# Fitting a nanobody to a helix-turn-helix regulator

How can one binder suit a surface where oily side chains lie among positively charged arginines and exposed backbone? Nonpolar groups favor burial, while polar groups need new partners when water is displaced. That is the problem at this site on a helix-turn-helix transcriptional regulator from Phenylobacterium sp.

The target, possibly one domain of the protein: MTTRIDALRFPGPGSDPPPRGSPLLEAAISRRLRVTLSYCDRCGFPTLRRVRPLAIVAGPRGALLIAWCERRRDFRNFRLDRICALRPGSRFPETQGKELADYLGGGWI

The starting nanobody: QWQLVESGGGLVQAGGSLRLSCTASGFTLRYDATAWYRQTAGNEREWVAFINFLGFTYYAKSVKGRFTISRDNAKNTVYLQMNSLKPEDTAVYYCATLIIDLEREEVHWYWGQGTPVTVSS

Folding the sequences together gives this model.
Amino acid sequence: MTTRIDALRFPGPGSDPPPRGSPLLEAAISRRLRVTLSYCDRCGFPTLRRVRPLAIVAGPRGALLIAWCERRRDFRNFRLDRICALRPGSRFPETQGKELADYLGGGWI
Amino acid sequence: QWQLVESGGGLVQAGGSLRLSCTASGFTLRYDATAWYRQTAGNEREWVAFINFLGFTYYAKSVKGRFTISRDNAKNTVYLQMNSLKPEDTAVYYCATLIIDLEREEVHWYWGQGTPVTVSS
């Protein structure tokens, strides 16, 4: 049974390059360090985002960072391939409503 | 056709163990994040465990120390080893693979059908 989600798993002809990991982001996640991202959206102008990085999820065509954005006070997903620069910052505390468990619970259904 | 099939559920006495399996067919899981959820009668589904594509694992507080999520890429299968089971672990357990849409910067859940687990007192 083919769905729209299946299409995201099976992109058209061409290679499925392996997702690129980010050792700095992975370390920030495990050590609970804030990061500041220089993020280049479709219009090409970078913006700075201070975030609490929570997890990286991947597929055949790339990867997203799941994060809590501190200035927006909201979860956001960032494409790893659009992160132009990042700097680690201070540690962040465990905070109810701002954790990976909250994102995963809110994204269900 | 792409499918997720859970197995390994059943009836077990309190204090016992079960291992749930989630096997993908039609595509490999090695680049995916996979989560387990569970749902008890009359309640919302609850997240249980998560493994990312690099093998890092995360657990809900209610199961930490008792449950272990793991992945076997050769078998295209994710496991949930459930030890020290309690009656409150009784639920239908669902496997989900987290599928990304890079163009929309979205994460979607693709669900299995669920496998029931009953823990008797």

Every structure and binding outcome here is computed, not measured. Numbering runs sequentially along each chain, rather than by an antibody scheme, and CDR1, CDR2 and CDR3 are the nanobody's binding loops. Each mutant is made from the current lead, initially the starting nanobody, and its changes are kept only if it takes the lead.

1. Does Leu29Ile+Tyr58Ser undermine the starting design's predicted binding? Yes, severely. In CDR1, Leu29 has no steady target contact, while Tyr58 in CDR2 rests against target Leu100. The mutant cannot be placed reliably on the target, so contacts cannot tell us which change is responsible.

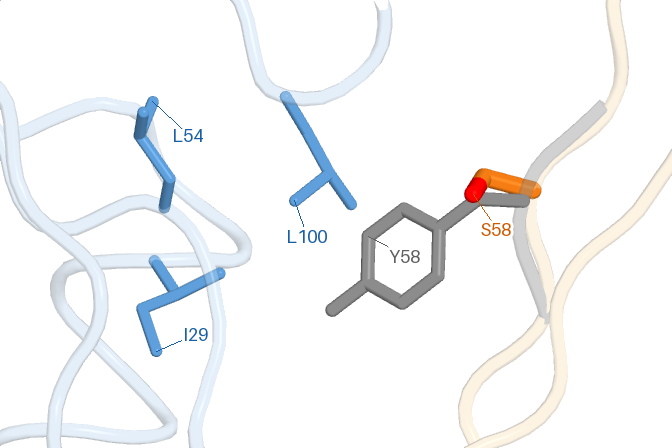
Tyr58Ser overlaid on the earlier pose near target Ile29, Leu54 and Leu100, with the old side chain gray, the new one orange and target residues blue. Throughout, dashed lines are the polar contacts of just the one model drawn; the text goes by what most predictions agree on, which may be fewer bonds.

2. Is Asn52Ser+Val107Ile a gain or a loss for predicted binding? Seemingly a large gain, and it becomes the current lead. Position 52 in CDR2 grazes target Ile56 before and after. In CDR3, Val107 only brushes target Val57, Leu64, Asn77 and Tyr103, whereas isoleucine packs against them and Ile66. Binder Leu98 also gains target Val57, while binder Phe56 leaves target Glu26. An extra carbon filling a largely nonpolar hollow is a plausible explanation, although serine may contribute.

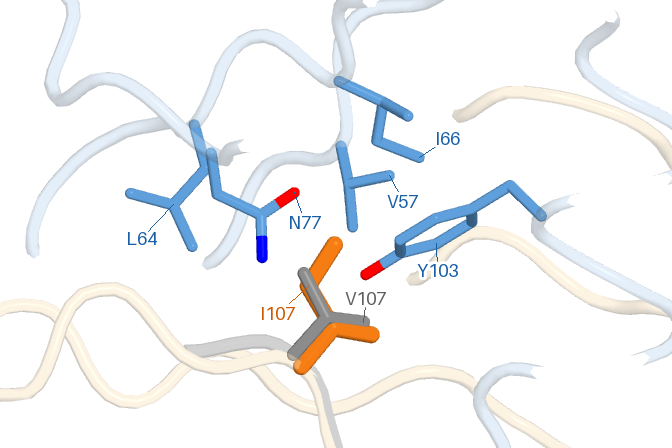
Val107Ile with target Val57, Leu64, Ile66, Asn77 and Tyr103.

3. Any predicted binding penalty from Leu54Trp+Trp109Met? None, and no bonus either. The larger side chain in CDR2 trades target Glu26 for Pro18, Pro19, Arg20 and Ala58. In CDR3, methionine keeps target Trp108 but gives up Tyr103, Leu104 and Gly107. The effects may cancel, or both may be small.

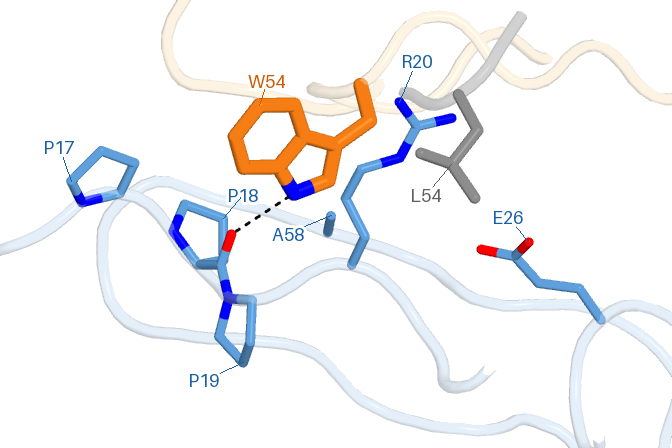
Leu54Trp with target Pro17 through Arg20, Glu26 and Ala58.

4. Up, down or flat: predicted binding after Arg30Ser+Asp101Trp? Far down. Arg30 in CDR1 has no steady target partner, but Asp101 in CDR3 forms a salt bridge with target Arg4 and touches Leu8. Replacing that small acid with a bulky ring is the likelier cause, though the mutant yields no dependable complex to inspect.

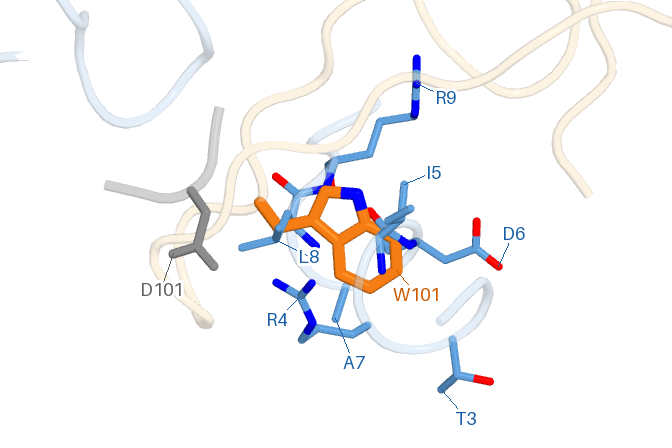
Asp101Trp overlaid on the earlier pose, with target Thr3 through Arg9.

5. Does Phe53His undermine what the current lead is predicted to do well? No, it builds on it and takes the lead. In CDR2, phenylalanine touches target Pro18 and Ala58, while histidine keeps only Ala58. A smaller, more polar ring may suit the nearby backbone, but the contacts do not explain the gain.

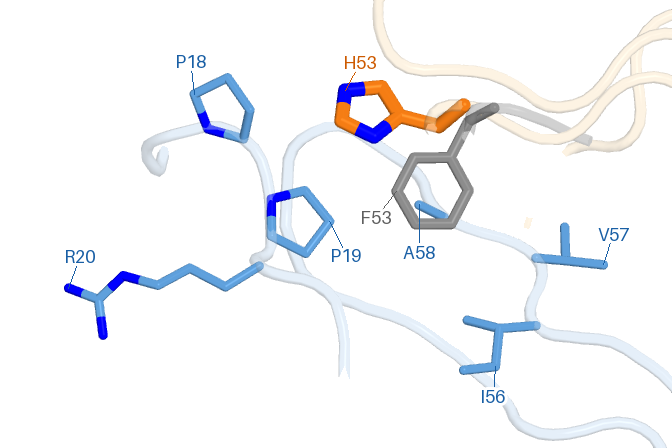
Phe53His with target Pro18 through Arg20 and Ile56 through Ala58.

6. Would you call Phe27Tyr+Leu102Tyr a gain or a loss for modelled binding? Seemingly a loss. Tyr27 in CDR1 firms up a faint contact with target Arg9 and adds Phe10. Tyr102 in CDR3 keeps leucine's target partners, adds Ala63 and hydrogen-bonds to Asp81. However, binder Leu98 loses target Val57, and binder Ile100 exchanges target Gly62 and Ala63 for Ala58. The new contacts may come at the expense of the loop's overall fit.

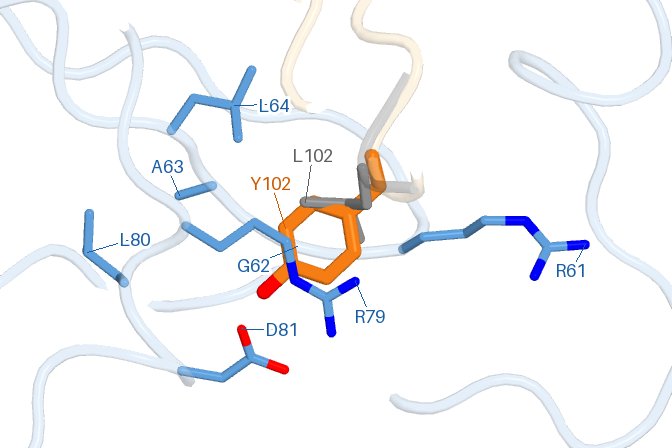
Leu102Tyr with target Arg61 through Leu64 and Arg79 through Asp81.

7. Any penalty in computed binding from Phe50Asn+Tyr110Arg? Yes, a heavy one. Phe50 in CDR2 lies against target Leu100 and Leu104, while Tyr110 in CDR3 merely skims target Ile5. A small amide probably covers those leucines poorly, but the mutant's placement is uncertain and the added positive charge could also hurt.

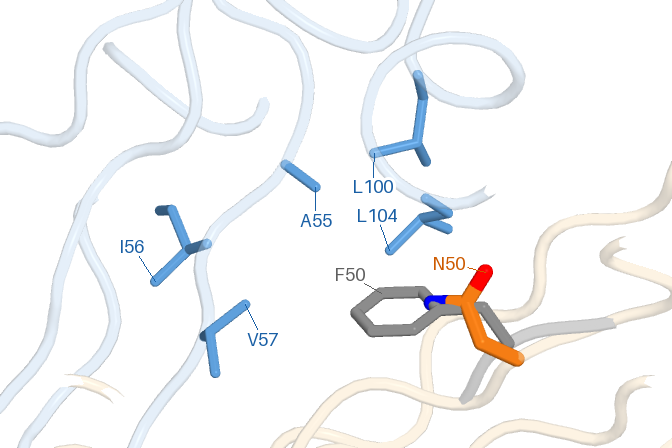
Phe50Asn overlaid on the earlier pose, with target Ala55 through Val57, Leu100 and Leu104.

8. Is predicted binding up, down or flat after Asp32Tyr? Flat. This CDR1 position gives up a salt bridge with target Arg9 and lays a ring against target Gly59 and Pro60. Binder Trp2 also loses target Asp6, Arg9 and Phe10. The new packing may offset those losses.

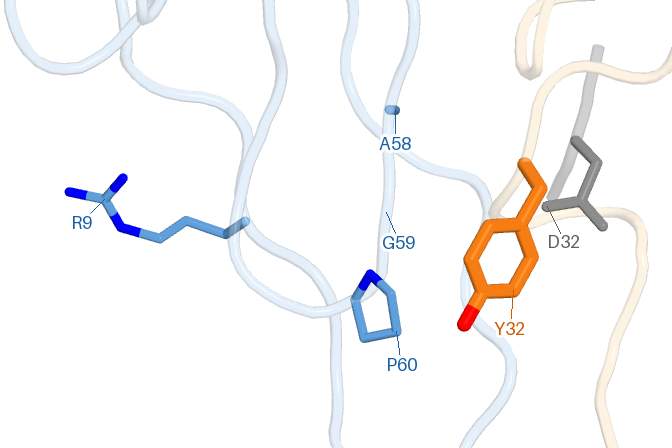
Asp32Tyr with target Arg9, Ala58, Gly59 and Pro60.

9. Does Ser52Thr+Ile99Val undermine the current lead's modelled binding? No, it keeps pace. Threonine in CDR2 grazes target Ile56 as serine does, and the shorter valine in CDR3 keeps target Arg9 but loses Leu8. Elsewhere, CDR2 gains contacts while CDR3 and the framework shed some, so these conservative changes seem to redistribute the packing.

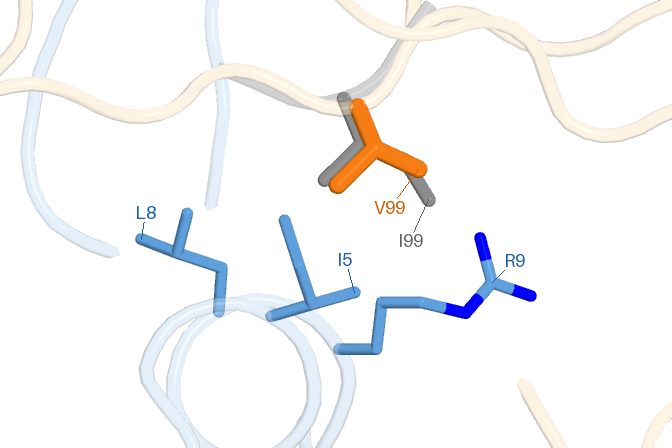
Ile99Val with target Ile5, Leu8 and Arg9.

10. Is Tyr31Leu a gain or a loss for expected binding? Seemingly neither. Tyrosine in CDR1 reaches target Pro18, whereas leucine finds no lasting partner. The bridge from binder Asp32 to target Arg9 also goes, as do some contacts of binder Trp2, suggesting that this edge of the interface contributes little.

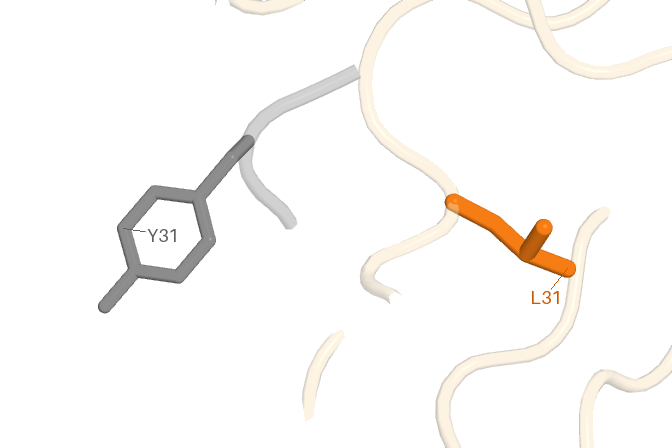
Tyr31Leu, with the old binder overlaid on the new pose and no target residue near enough to draw.

11. Any predicted binding penalty from Ile99Gln? None, nor any bonus. Isoleucine in CDR3 lies against target Leu8 and Arg9, while the polar glutamine holds neither. Binder Asp101 loses its bridge to target Arg4, but binder Arg104 also moves away from that arginine, so relief of repulsion may balance lost attraction.

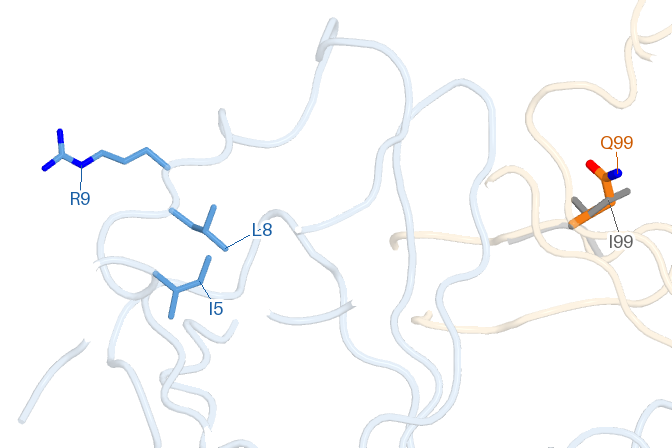
Ile99Gln with target Ile5, Leu8 and Arg9.

12. Up, down or flat: computed binding after Asp32Tyr+Trp109Phe? Flat. Position 32 again trades target Arg9 for Gly59 and Pro60. The smaller ring at 109 keeps target Trp108 but loses Tyr103, Leu104 and Gly107, so tryptophan's full breadth appears dispensable here.

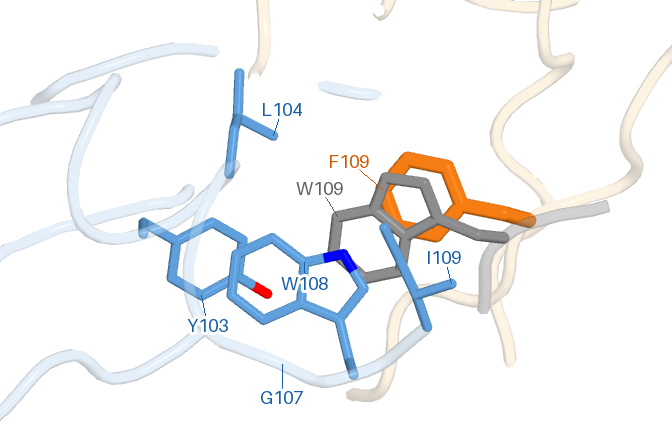
Trp109Phe with target Tyr103, Leu104, Gly107, Trp108 and Ile109.

13. Does Phe56Met+Tyr58Asp undermine the current lead's predicted binding? No, it improves on it, and both CDR2 changes are kept. Phe56 touches target Glu26 in the outgoing lead, whereas the flexible methionine reaches nonpolar target Ile29 and Ala55. Asp58 retains little of tyrosine's contact with target Leu100. Binder Tyr31 and His53 now meet target Arg20, with histidine hydrogen-bonding to its backbone. The loop may be better seated, though neither change can be credited alone.

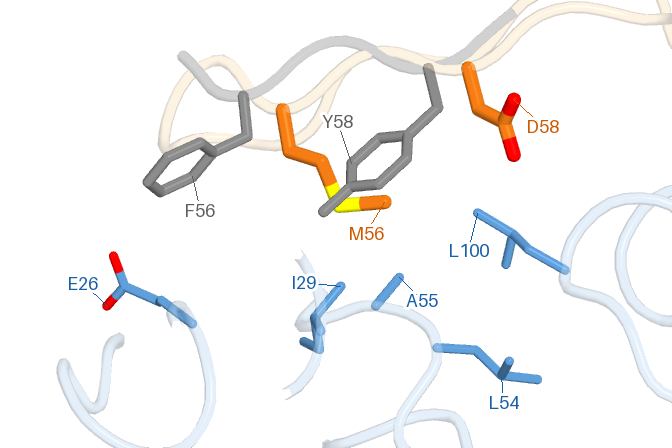
Phe56Met+Tyr58Asp with target Glu26, Ile29, Leu54, Ala55 and Leu100.

14. Would you judge Glu106Gln a gain or a loss for predicted binding? Seemingly a wash. Acid and amide alike only brush target Leu64 and Asn77, and binder Ile99 picks up target Ile5. With no salt bridge to the target at stake, this CDR3 charge appears to matter little.

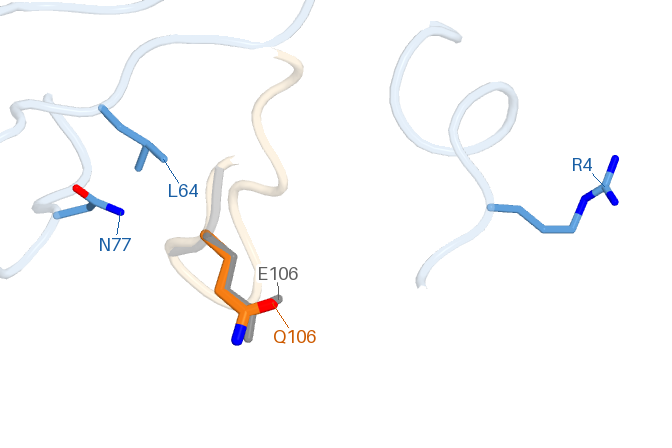
Glu106Gln with target Arg4, Leu64 and Asn77.

15. Any modelled binding penalty from Ile99Gly+Arg104Glu? Yes, a large one. In CDR3, Ile99 touches target Leu8 and Arg9, and Arg104 sits near the like charge of target Arg4. No trustworthy complex emerges for the mutant. Since valine and glutamine are tolerated at 99, glycine may loosen the loop too much. The charge reversal, attractive on paper, could also be at fault.

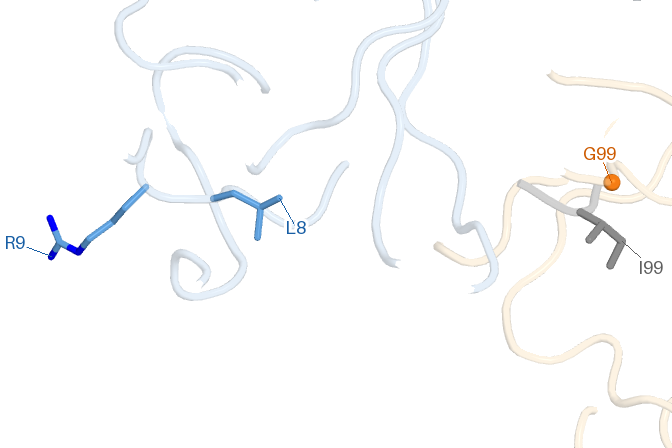
Ile99Gly with target Leu8 and Arg9.

16. Is expected binding up, down or flat after Asp32Tyr+Trp109Leu? Flat. Tyr32 repeats its move from target Arg9 to Gly59 and Pro60. Leu109 leaves target Tyr103, Gly107 and Trp108 for target Ile109, which binder Leu98 and Ile107 also reach. One nonpolar cluster seems to substitute for another.

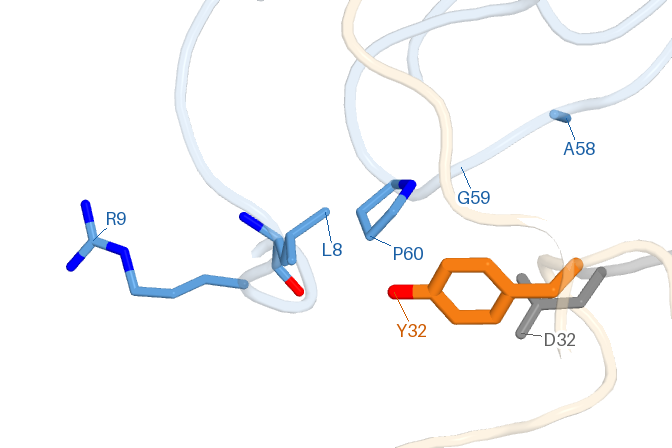
Asp32Tyr with target Leu8, Arg9 and Ala58 through Pro60.

17. Does Asp32Tyr+Tyr110Phe undermine the current lead's computed binding? No, it holds level. Tyr32 again swaps the salt bridge for packing, and position 110 in CDR3, now without its hydroxyl, loses target Ile5. Binder Trp2 and Thr28 both let go of target Arg9, further suggesting that this edge is adaptable.

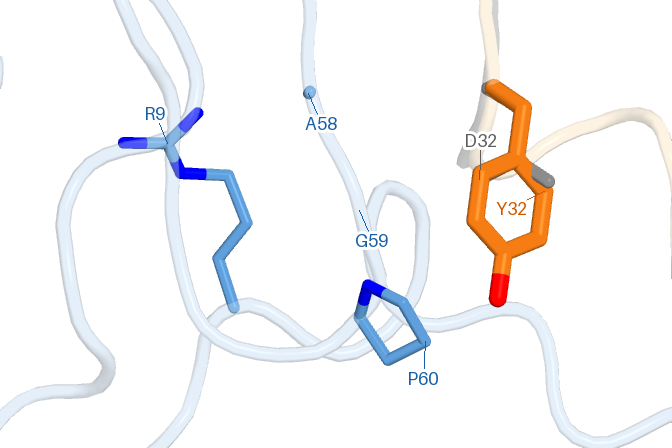
Asp32Tyr with target Arg9 and Ala58 through Pro60.

18. Is Trp109Leu alone a gain or a loss for predicted binding? Seemingly neither. Leucine again gathers with binder Leu98 and Ile107 around target Ile109. Target Trp108 loses contact with this position and with binder framework residues Tyr37, Arg45 and Trp111. The target's tail apparently has comparable ways to pack.

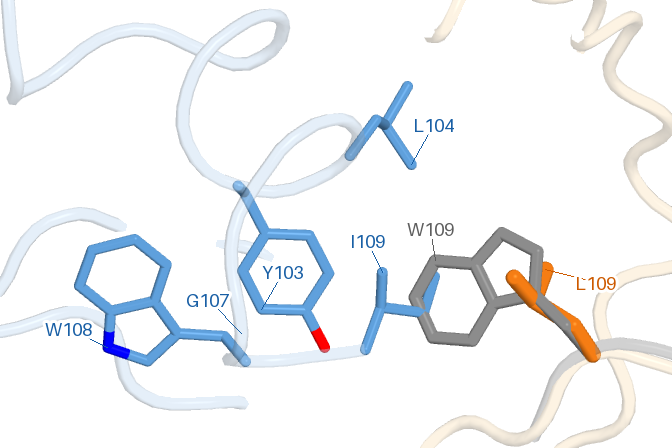
Trp109Leu with target Tyr103, Leu104 and Gly107 through Ile109.

19. Any predicted binding penalty from Asp32Leu+Glu105Arg? Yes, a severe one. Asp32 pairs with target Arg9, while Glu105 in CDR3 bridges to target Arg76, hydrogen-bonds to Tyr39 and lies against Arg79. The mutant has no reliable placement. Because Asp32Tyr loses its bridge without harm, putting a positive charge at 105 among target arginines is the likelier cause, though it is not tested alone.

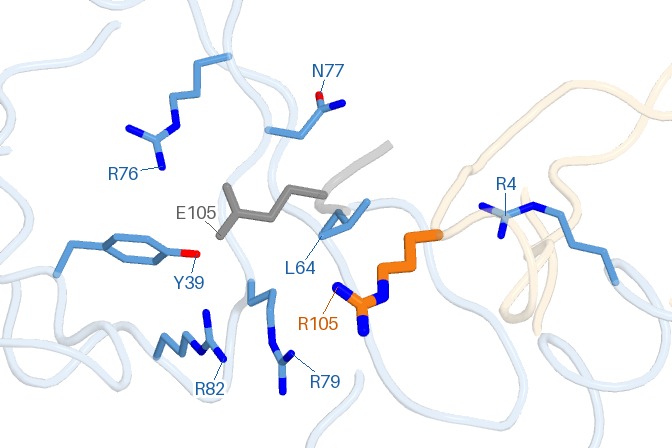
Glu105Arg overlaid on the earlier pose, with target residues including Tyr39, Arg76, Asn77, Arg79 and Arg82.

The best design overall is mutant 13, carrying Asn52Ser+Phe53His+Phe56Met+Tyr58Asp+Val107Ile. It is predicted to bind far better than the starting nanobody, and its interface is modelled with confidence.

Its sequence: QWQLVESGGGLVQAGGSLRLSCTASGFTLRYDATAWYRQTAGNEREWVAFISHLGMTDYAKSVKGRFTISRDNAKNTVYLQMNSLKPEDTAVYYCATLIIDLEREEIHWYWGQGTPVTVSS

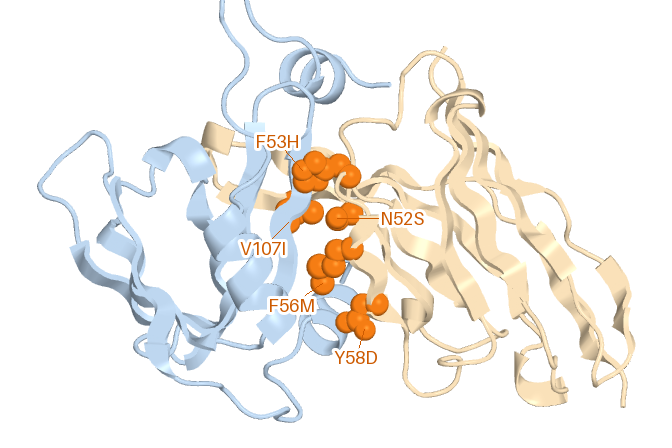
The final complex, with the target pale blue, the binder pale orange and side chains that differ from the start as orange spheres.

What does this target want from a binder? The predictions favor snug nonpolar packing at the center. Binder Ile107 fits among target Val57, Leu64, Ile66 and Tyr103, binder Phe50 covers target Leu100 and Leu104, and binder Ile100 and Leu102 follow the target's turn around Gly62. In CDR2 they favor a small polar residue at 52, histidine at 53, and flexible Met56 together with Asp58. They also favor keeping the acids at binder positions 101 and 105, facing target Arg4 and Arg76.

Binder positions 31, 32, 106 and 109 accept some substitutions without predicted gain. The models argue against a small polar residue at 50, glycine at 99, bulky rings at 101 or 102, and a positive charge at 105, although each warning is inferred from a paired change. Added contacts alone are no guarantee of better predicted binding, especially when neighboring residues lose their fit.